Engineer: A glutamate sits on a helix of our target, an archaeal glutaredoxin family protein, facing a nanobody.

The target is: MRFVLYQMETCPFCKHFRRMFFRDVPDGETVMLSGHEDPGWIEYSLDYVPTVIAYDEEGREADRLGAERLVGINRDRWEEWKDRVMKES

The starting nanobody is: QVQLQESGGGLVQAGGSLRLSCKASGIILSDAVVTWYRQAPGKERELVALINRRGRTYTVDSVKGRFTISRDNVQNTVYLEMNNLKPEDTAVYYCNARRGPPGEQYWGQGTQVTVSS

Predicted complex (target, then binder):
Amino acid sequence: MRFVLYQMETCPFCKHFRRMFFRDVPDGETVMLSGHEDPGWIEYSLDYVPTVIAYDEEGREADRLGAERLVGINRDRWEEWKDRVMKES
Amino acid sequence: QVQLQESGGGLVQAGGSLRLSCKASGIILSDAVVTWYRQAPGKERELVALINRRGRTYTVDSVKGRFTISRDNVQNTVYLEMNNLKPEDTAVYYCNARRGPPGEQYWGQGTQVTVSS
Repeated sequence: MRFVLYQMETCPFCKHFRRMFFRDVPDGETVMLSGHEDPGWIEYSLDYVPTVIAYDEEGREADRLGAERLVGINRDRWEEWKDRVMKES
Repeated sequence: QVQLQESGGGLVQAGGSLRLSCKASGIILSDAVVTWYRQAPGKERELVALINRRGRTYTVDSVKGRFTISRDNVQNTVYLEMNNLKPEDTAVYYCNARRGPPGEQYWGQGTQVTVSS
């Protein structure tokens, strides 16, 4: 599995989550969106940031974990989702 | 393996229209994000339009209202319909397809569009 974090510089939830993401996935990748007008919102079908997408060995999206509006991604959601996705790989 | 082939380029007068095609083999374009880029002489390659797997589109401001991206899933082809062409639109146009993470992508060889005044 390859994990990619999609984030935005001005997003406080992204700043907090980024530290947790790289702690658990030190070789993870990230994409920084420049703002709400960034083509990445359409390109990656993003509704919220932060969003983590897991890709399989063939580069297909296996699953994603997105922030909830005005809440972000808390530790319990992240750890439960990550552990499930890693067992399925 | 994966091949993308652009066609439909050529010489056209300002105000004219062209339709570019990107036909694929070895990849299903409805499972990919397809992006048209262009590169004018002496300039960096720039994004023009994209269509995602769900059929949503993005078009840069400089061509908004003039260019339309679309996909034909039966023909496995993506189009760029270009209307009201301007000399500033003169460039080599490239088709790009990506199925997954950023960096795993395929390119066509490009098609020349020349708009004369």

Numbering each chain sequentially, how do they meet?

Analyst: The structures and all effects on binding are computed, not measured. That glutamate, Glu43, forms a salt bridge with binder Arg98 and lies against binder Val33 and Leu50. The nanobody's CDR2 loop covers target Pro39 and Ile42, while CDR3 reaches the neighbouring strands. This design is our first template, the running best on which swaps are made.

Engineer: Does Leu50Gln with Tyr58Phe improve binding, or is it a liability?

Analyst: It's a large predicted liability. Binder Leu50 rests on target Glu43, and binder Tyr58 on target Pro39 and Ile42, but the variant has no reliable placement. Either the added polar amide or the lost hydroxyl could be responsible.

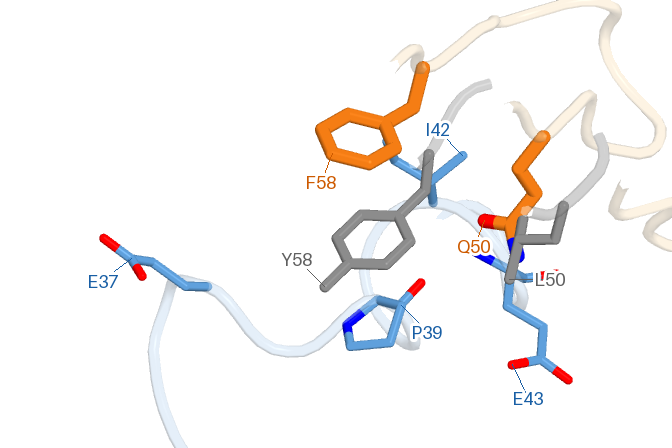
Leu50Gln and Tyr58Phe, with old side chains gray, new ones orange, and target Pro39, Ile42 and Glu43 blue. In every panel, a dashed line is a polar contact in that particular model; only those that persist from model to model count as bonds in the text.

Engineer: What do Gly100Ser and Glu104Asp do to affinity?

Analyst: They reduce predicted affinity. Both original residues graze target Gly59, and the new pose is uncertain. Serine may restrict the loop, or aspartate may be too short.

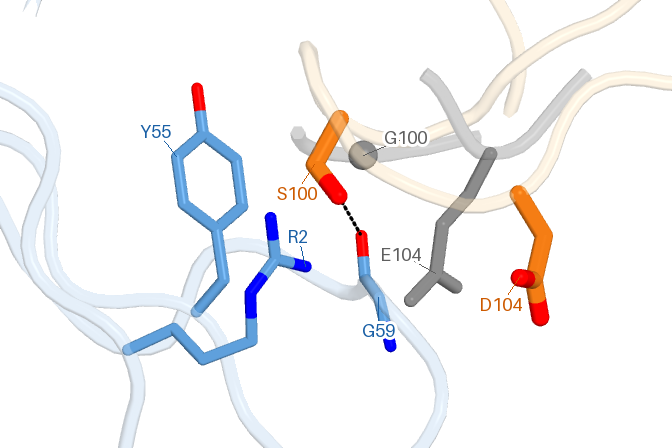
Gly100Ser and Glu104Asp near target Arg2, Tyr55 and Gly59.

Engineer: Is the binder improved by Tyr58Leu with Pro102Val?

Analyst: It appears not; modelled binding worsens sharply, with no dependable pose. Binder Pro102 nestles among target Val4, Val31 and Tyr44. This round removes both its rigid ring and the aromatic ring over the target helix, so either loss could matter.

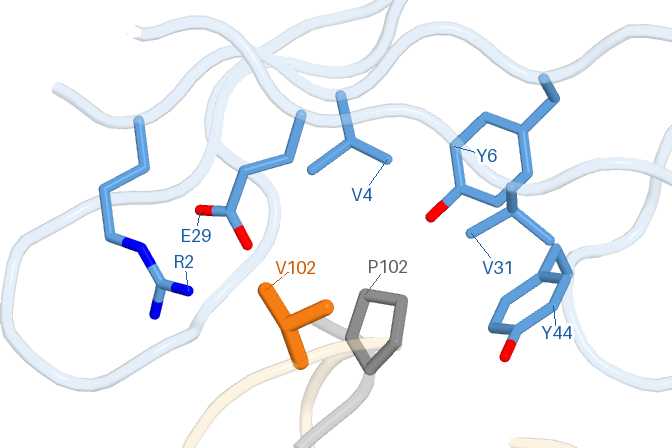
Pro102Val near target Val4, Tyr6, Val31 and Tyr44.

Engineer: Do Thr57Lys and Tyr58Val help, or are they a liability?

Analyst: A serious liability, as predicted. Binder Thr57 only brushes target Ile42, whereas its neighbour Tyr58 lies against it. Valine may be too short to cover that surface, though the variant's contacts are unresolved and lysine could contribute.

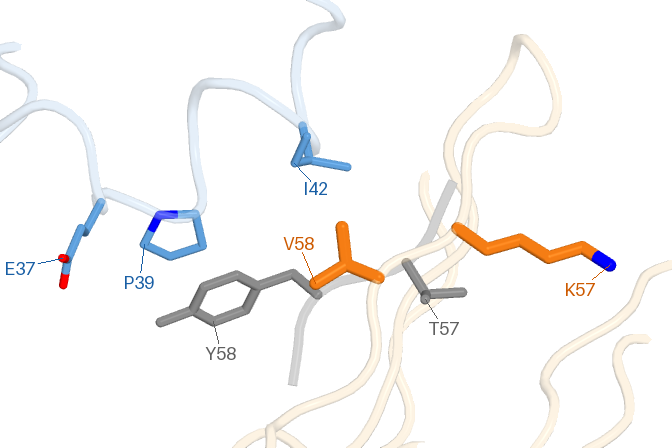
Thr57Lys and Tyr58Val near target Glu37, Pro39 and Ile42.

Engineer: What does Val33Asn alone do to affinity?

Analyst: It reduces computed affinity. Binder Val33, in CDR1, leans on target Glu43, and asparagine leaves the pose uncertain. An amide there may give up water without finding a hydrogen-bond partner.

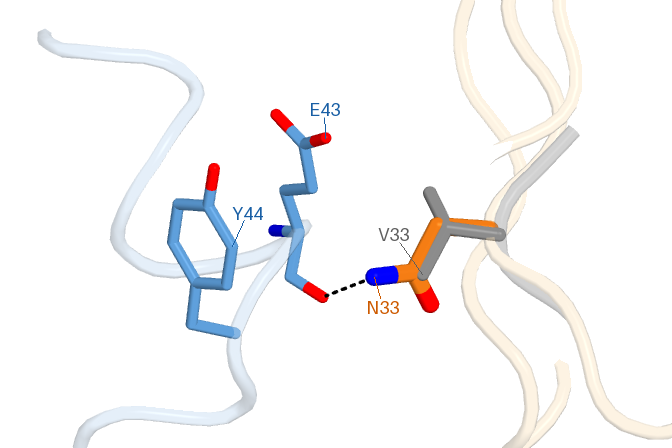
Val33Asn near target Glu43 and Tyr44.

Engineer: Is the template improved by Arg54Ile with Gly100Pro?

Analyst: Apparently not; predicted binding is far worse. Binder Arg54 touches target Ser45, and binder Gly100 skims target Tyr44, Tyr55 and Gly59. Proline might force an unsuitable bend in CDR3, but there is no trustworthy pose to check, and neither swap is isolated.

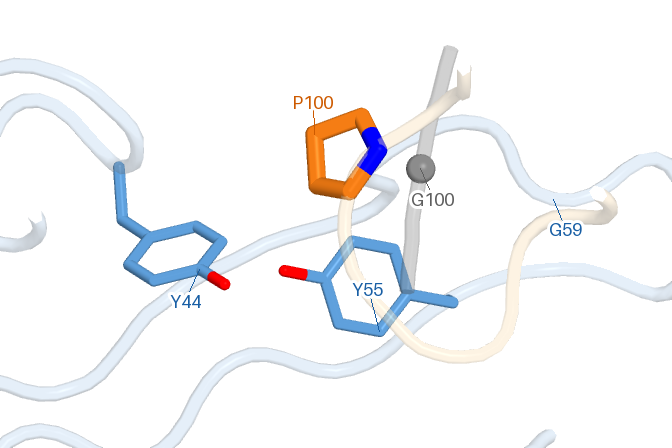
Gly100Pro near target Tyr44, Tyr55 and Gly59.

Engineer: Do Leu50Arg and Tyr58Arg improve binding or hinder it?

Analyst: They hinder it greatly in the prediction, leaving no settled pose. Although the target helix carries an acid, these positions also cover its nonpolar Pro39 and Ile42, where long, charged side chains probably fit poorly.

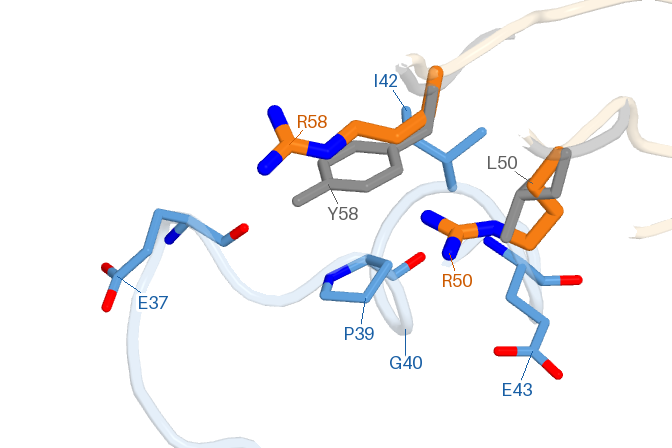
Leu50Arg and Tyr58Arg, laid onto the template's pose, near target Pro39, Ile42 and Glu43.

Engineer: What does combining Val33Asn and Arg54Ile do to affinity?

Analyst: It lowers expected affinity. The original residues touch target Glu43 and Ser45 respectively, and their replacements can't be placed reliably. Val33Asn alone gives a similar setback, so isoleucine evidently offers no rescue.

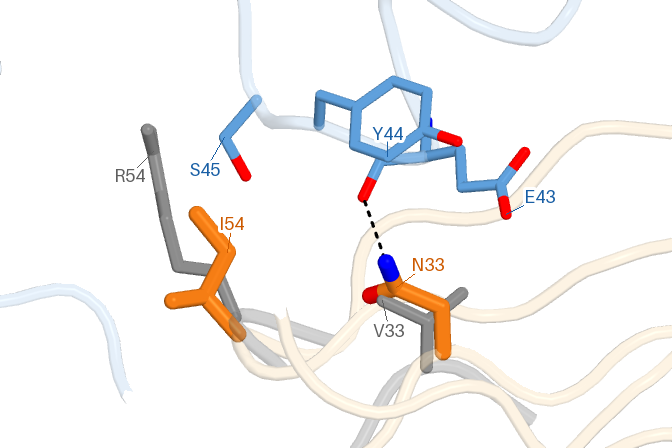
Val33Asn and Arg54Ile near target Glu43, Tyr44 and Ser45.

Engineer: Is the binder improved by Tyr58Gly alone?

Analyst: It appears not; modelled binding falls steeply and the pose becomes uncertain. Glycine leaves no side chain to cover target Pro39 and Ile42, which suggests that burying this patch matters.

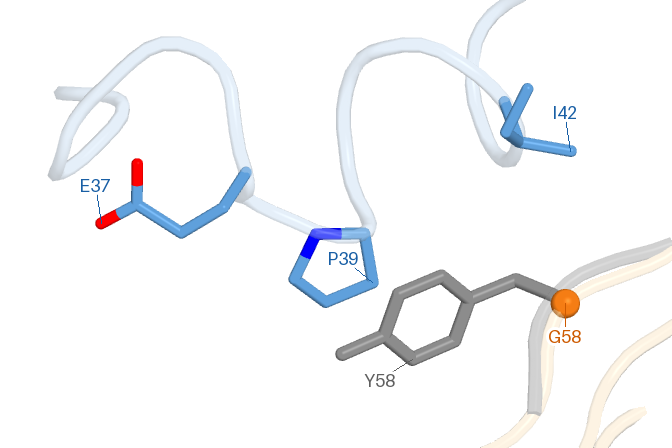
Tyr58Gly, laid onto the template's pose, near target Glu37, Pro39 and Ile42.

Engineer: Is Thr57Ile with Gly100Asn an improvement or a liability?

Analyst: A predicted liability. Both original residues make only glancing contact, and the variant has no clear placement, so the contacts don't explain the loss.

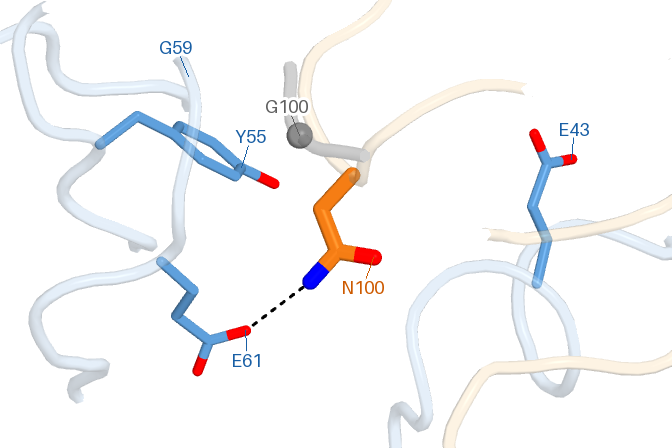
Gly100Asn near target Glu43, Tyr55, Gly59 and Glu61.

Engineer: What do Tyr58Val and Glu104Asn do to affinity?

Analyst: They greatly reduce predicted affinity, with no credible pose. Losing the ring over target Pro39 and Ile42 fits the earlier rounds, though removing the binder's charge near target Gly59 may also count.

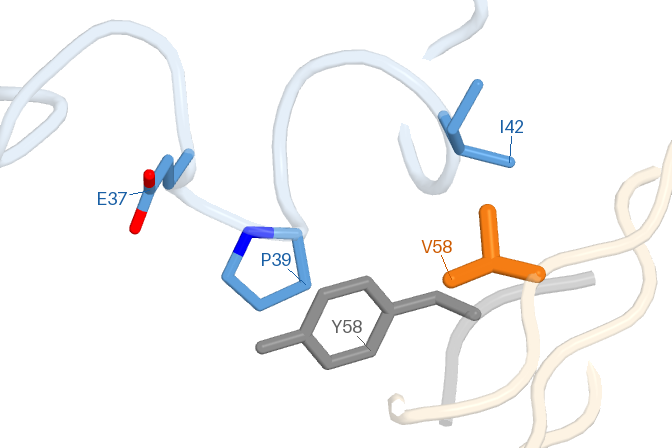
Tyr58Val near target Glu37, Pro39 and Ile42.

Engineer: Is the binder improved by Pro102Leu?

Analyst: It appears not; predicted binding hardly changes. Leucine keeps target Val4 but trades Val31 and Tyr44 for Arg2 and Tyr55. Binder Pro101 shifts from target Arg2 to Tyr44, and binder Arg98 loses its salt bridge to target Glu43. Gains and losses may cancel, and the starting design remains the template.

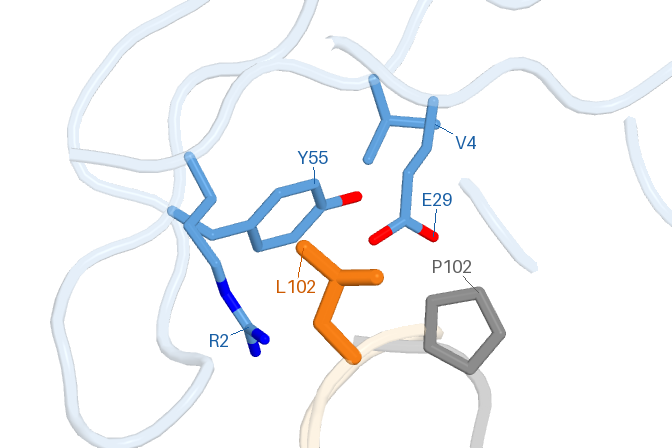
Pro102Leu, with the old binder laid onto the new pose, near target Arg2, Val4 and Tyr55.

Engineer: Does Gln105Arg improve binding, or is it a liability?

Analyst: It improves predicted binding. This CDR3 glutamine has no steady contact, whereas arginine, longer and positive, forms a salt bridge with target Glu43, the likely source of the gain. Binder Arg98 exchanges packing on that glutamate for a hydrogen bond to its backbone. Binder Leu47 and Pro102 pick up target Pro39 and Tyr6 respectively, while binder Arg56 leaves target Ile42. The swap joins the template.

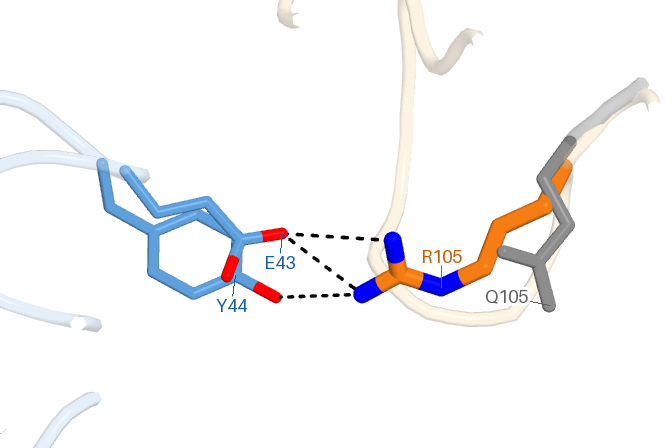
Gln105Arg near target Glu43 and Tyr44.

Engineer: What do Tyr58Phe and Pro101Leu do to affinity?

Analyst: They raise computed affinity, and both carry forward. Phenylalanine still covers target Pro39 and Ile42, so the hydroxyl looks dispensable, casting suspicion on Leu50Gln in the first round. Leucine keeps proline's contacts with target Arg2, Tyr55 and Gly59, and adds a backbone-to-backbone hydrogen bond with that glycine. Proline lacks a backbone NH, so supplying one plausibly helps, though neither swap is tested alone.

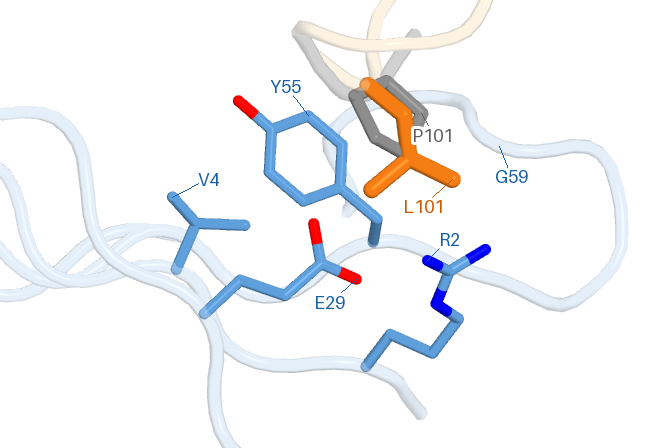
Pro101Leu near target Arg2, Tyr55 and Gly59.

Engineer: Is this template improved by Asn52Leu?

Analyst: It appears not; modelled binding is much worse, with no stable placement. Binder Asn52, in CDR2, rests on target Ile42 and hydrogen-bonds to its backbone. Leucine is similar in size but can't make that bond, which probably anchors the loop.

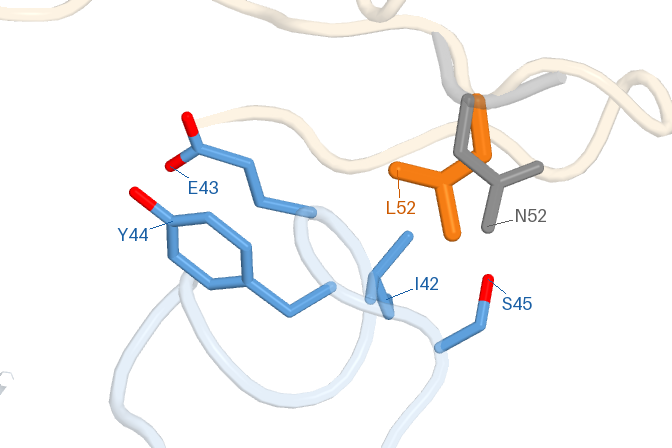
Asn52Leu, laid onto the template's pose, near target Ile42, Glu43 and Ser45.

Engineer: Do Val33Ala and Arg99Leu help binding or hurt it?

Analyst: They help in the prediction, and both enter the template. Binder Arg99 sits close to the like-charged target Arg60, and leucine replaces that probable repulsion with packing against it. Alanine only grazes target Glu43, while binder Asn52 gains contact with that glutamate and binder Leu50 with target Pro39. The credit can't be divided between the swaps.

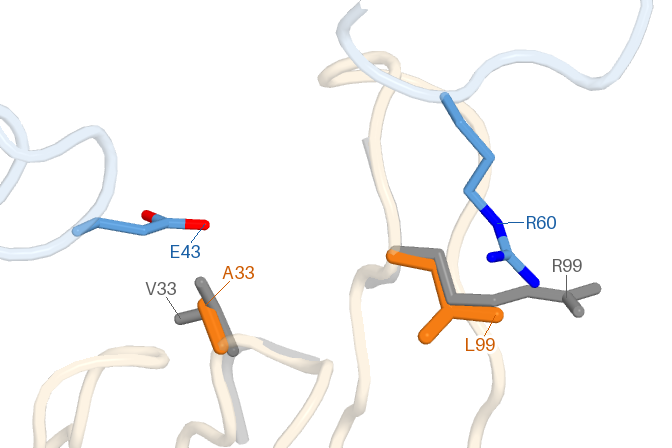
Val33Ala and Arg99Leu near target Glu43 and Arg60.

Engineer: What do Phe58Trp and Arg105Asp do to affinity?

Analyst: They sharply reduce expected affinity. Tryptophan still covers target Pro39 and Ile42, but aspartate loses arginine's salt bridge to target Glu43 and hydrogen bond to target Tyr44. That glutamate also loses packing from binder Asn52 and its backbone bond with binder Arg98. Charge reversal is the likelier cause, though tryptophan isn't cleared.

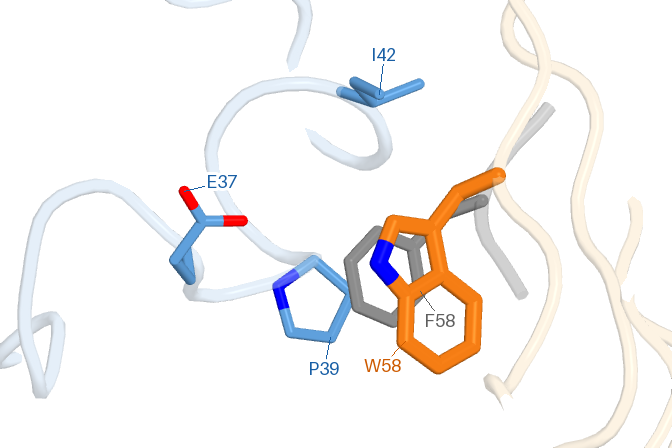
Phe58Trp near target Glu37, Pro39 and Ile42.

Engineer: Is the binder improved by Leu50Tyr with Arg98Tyr?

Analyst: Apparently not; predicted binding worsens greatly, and the pose is unresolved. Binder Leu50 fits against target Pro39, Ile42 and Glu43, while binder Arg98 holds that glutamate by side chain and backbone. Tyrosine may crowd the first position and can't supply the second's charge.

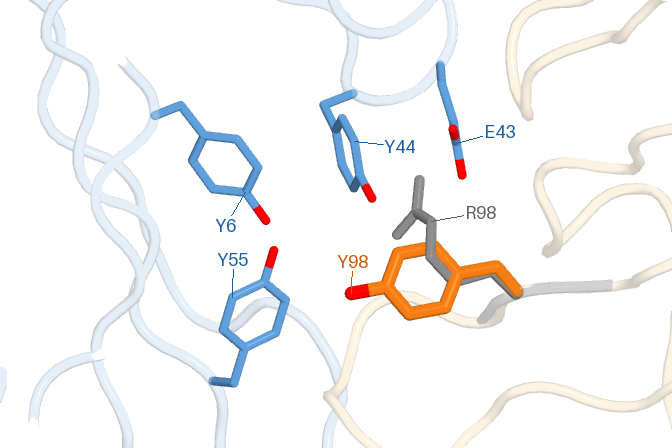
Arg98Tyr, laid onto the template's pose, near target Glu43, Tyr44 and Tyr55.

Engineer: Does Leu50Phe alone improve binding, or is it a liability?

Analyst: It's a large modelled liability. Leucine's fit against the target helix gives way to an uncertain pose. Phenylalanine is also nonpolar, so its size or flat shape is the probable problem.

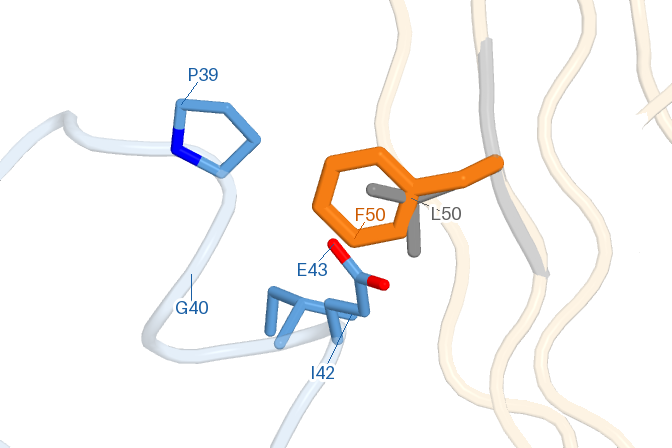
Leu50Phe, laid onto the template's pose, near target Pro39, Ile42 and Glu43.

Engineer: Which design comes out best overall?

Analyst: The one carrying Val33Ala, Tyr58Phe, Arg99Leu, Pro101Leu and Gln105Arg. It is predicted to bind far better than the start, with a confidently modelled interface.

Its sequence is: QVQLQESGGGLVQAGGSLRLSCKASGIILSDAAVTWYRQAPGKERELVALINRRGRTFTVDSVKGRFTISRDNVQNTVYLEMNNLKPEDTAVYYCNARLGLPGERYWGQGTQVTVSS

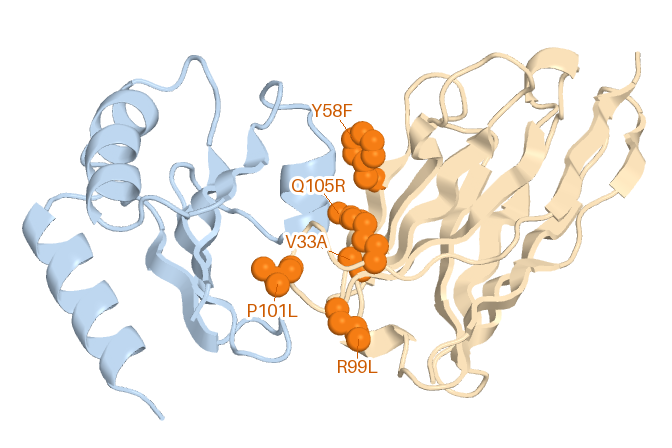
The whole final complex, with the target pale blue, the binder pale orange and side chains that differ from the start as orange spheres.

Engineer: So what does this target want from a binder?

Analyst: The predictions favor positive charge around target Glu43, supplied by binder Arg98 and Arg105. Over target Pro39 and Ile42, they favor leucine at binder position 50 and phenylalanine or tyrosine at 58, with binder Asn52 bonding to the helix backbone.

Toward the strands, they favor nonpolar CDR3 residues: Leu99 against target Arg60, Leu101 bonding through its backbone to target Gly59, and Pro102 among target Val4, Tyr6, Val31 and Tyr44. Support for those leucines comes only from paired swaps, and leucine also seems tolerated at binder position 102.

On the binder, they argue against asparagine at 33, an aromatic ring at 50, and losing the amide at 52 or the ring at 58. Less certainly, because other swaps accompany them, they also disfavor replacing Gly100 or putting an acid at 105.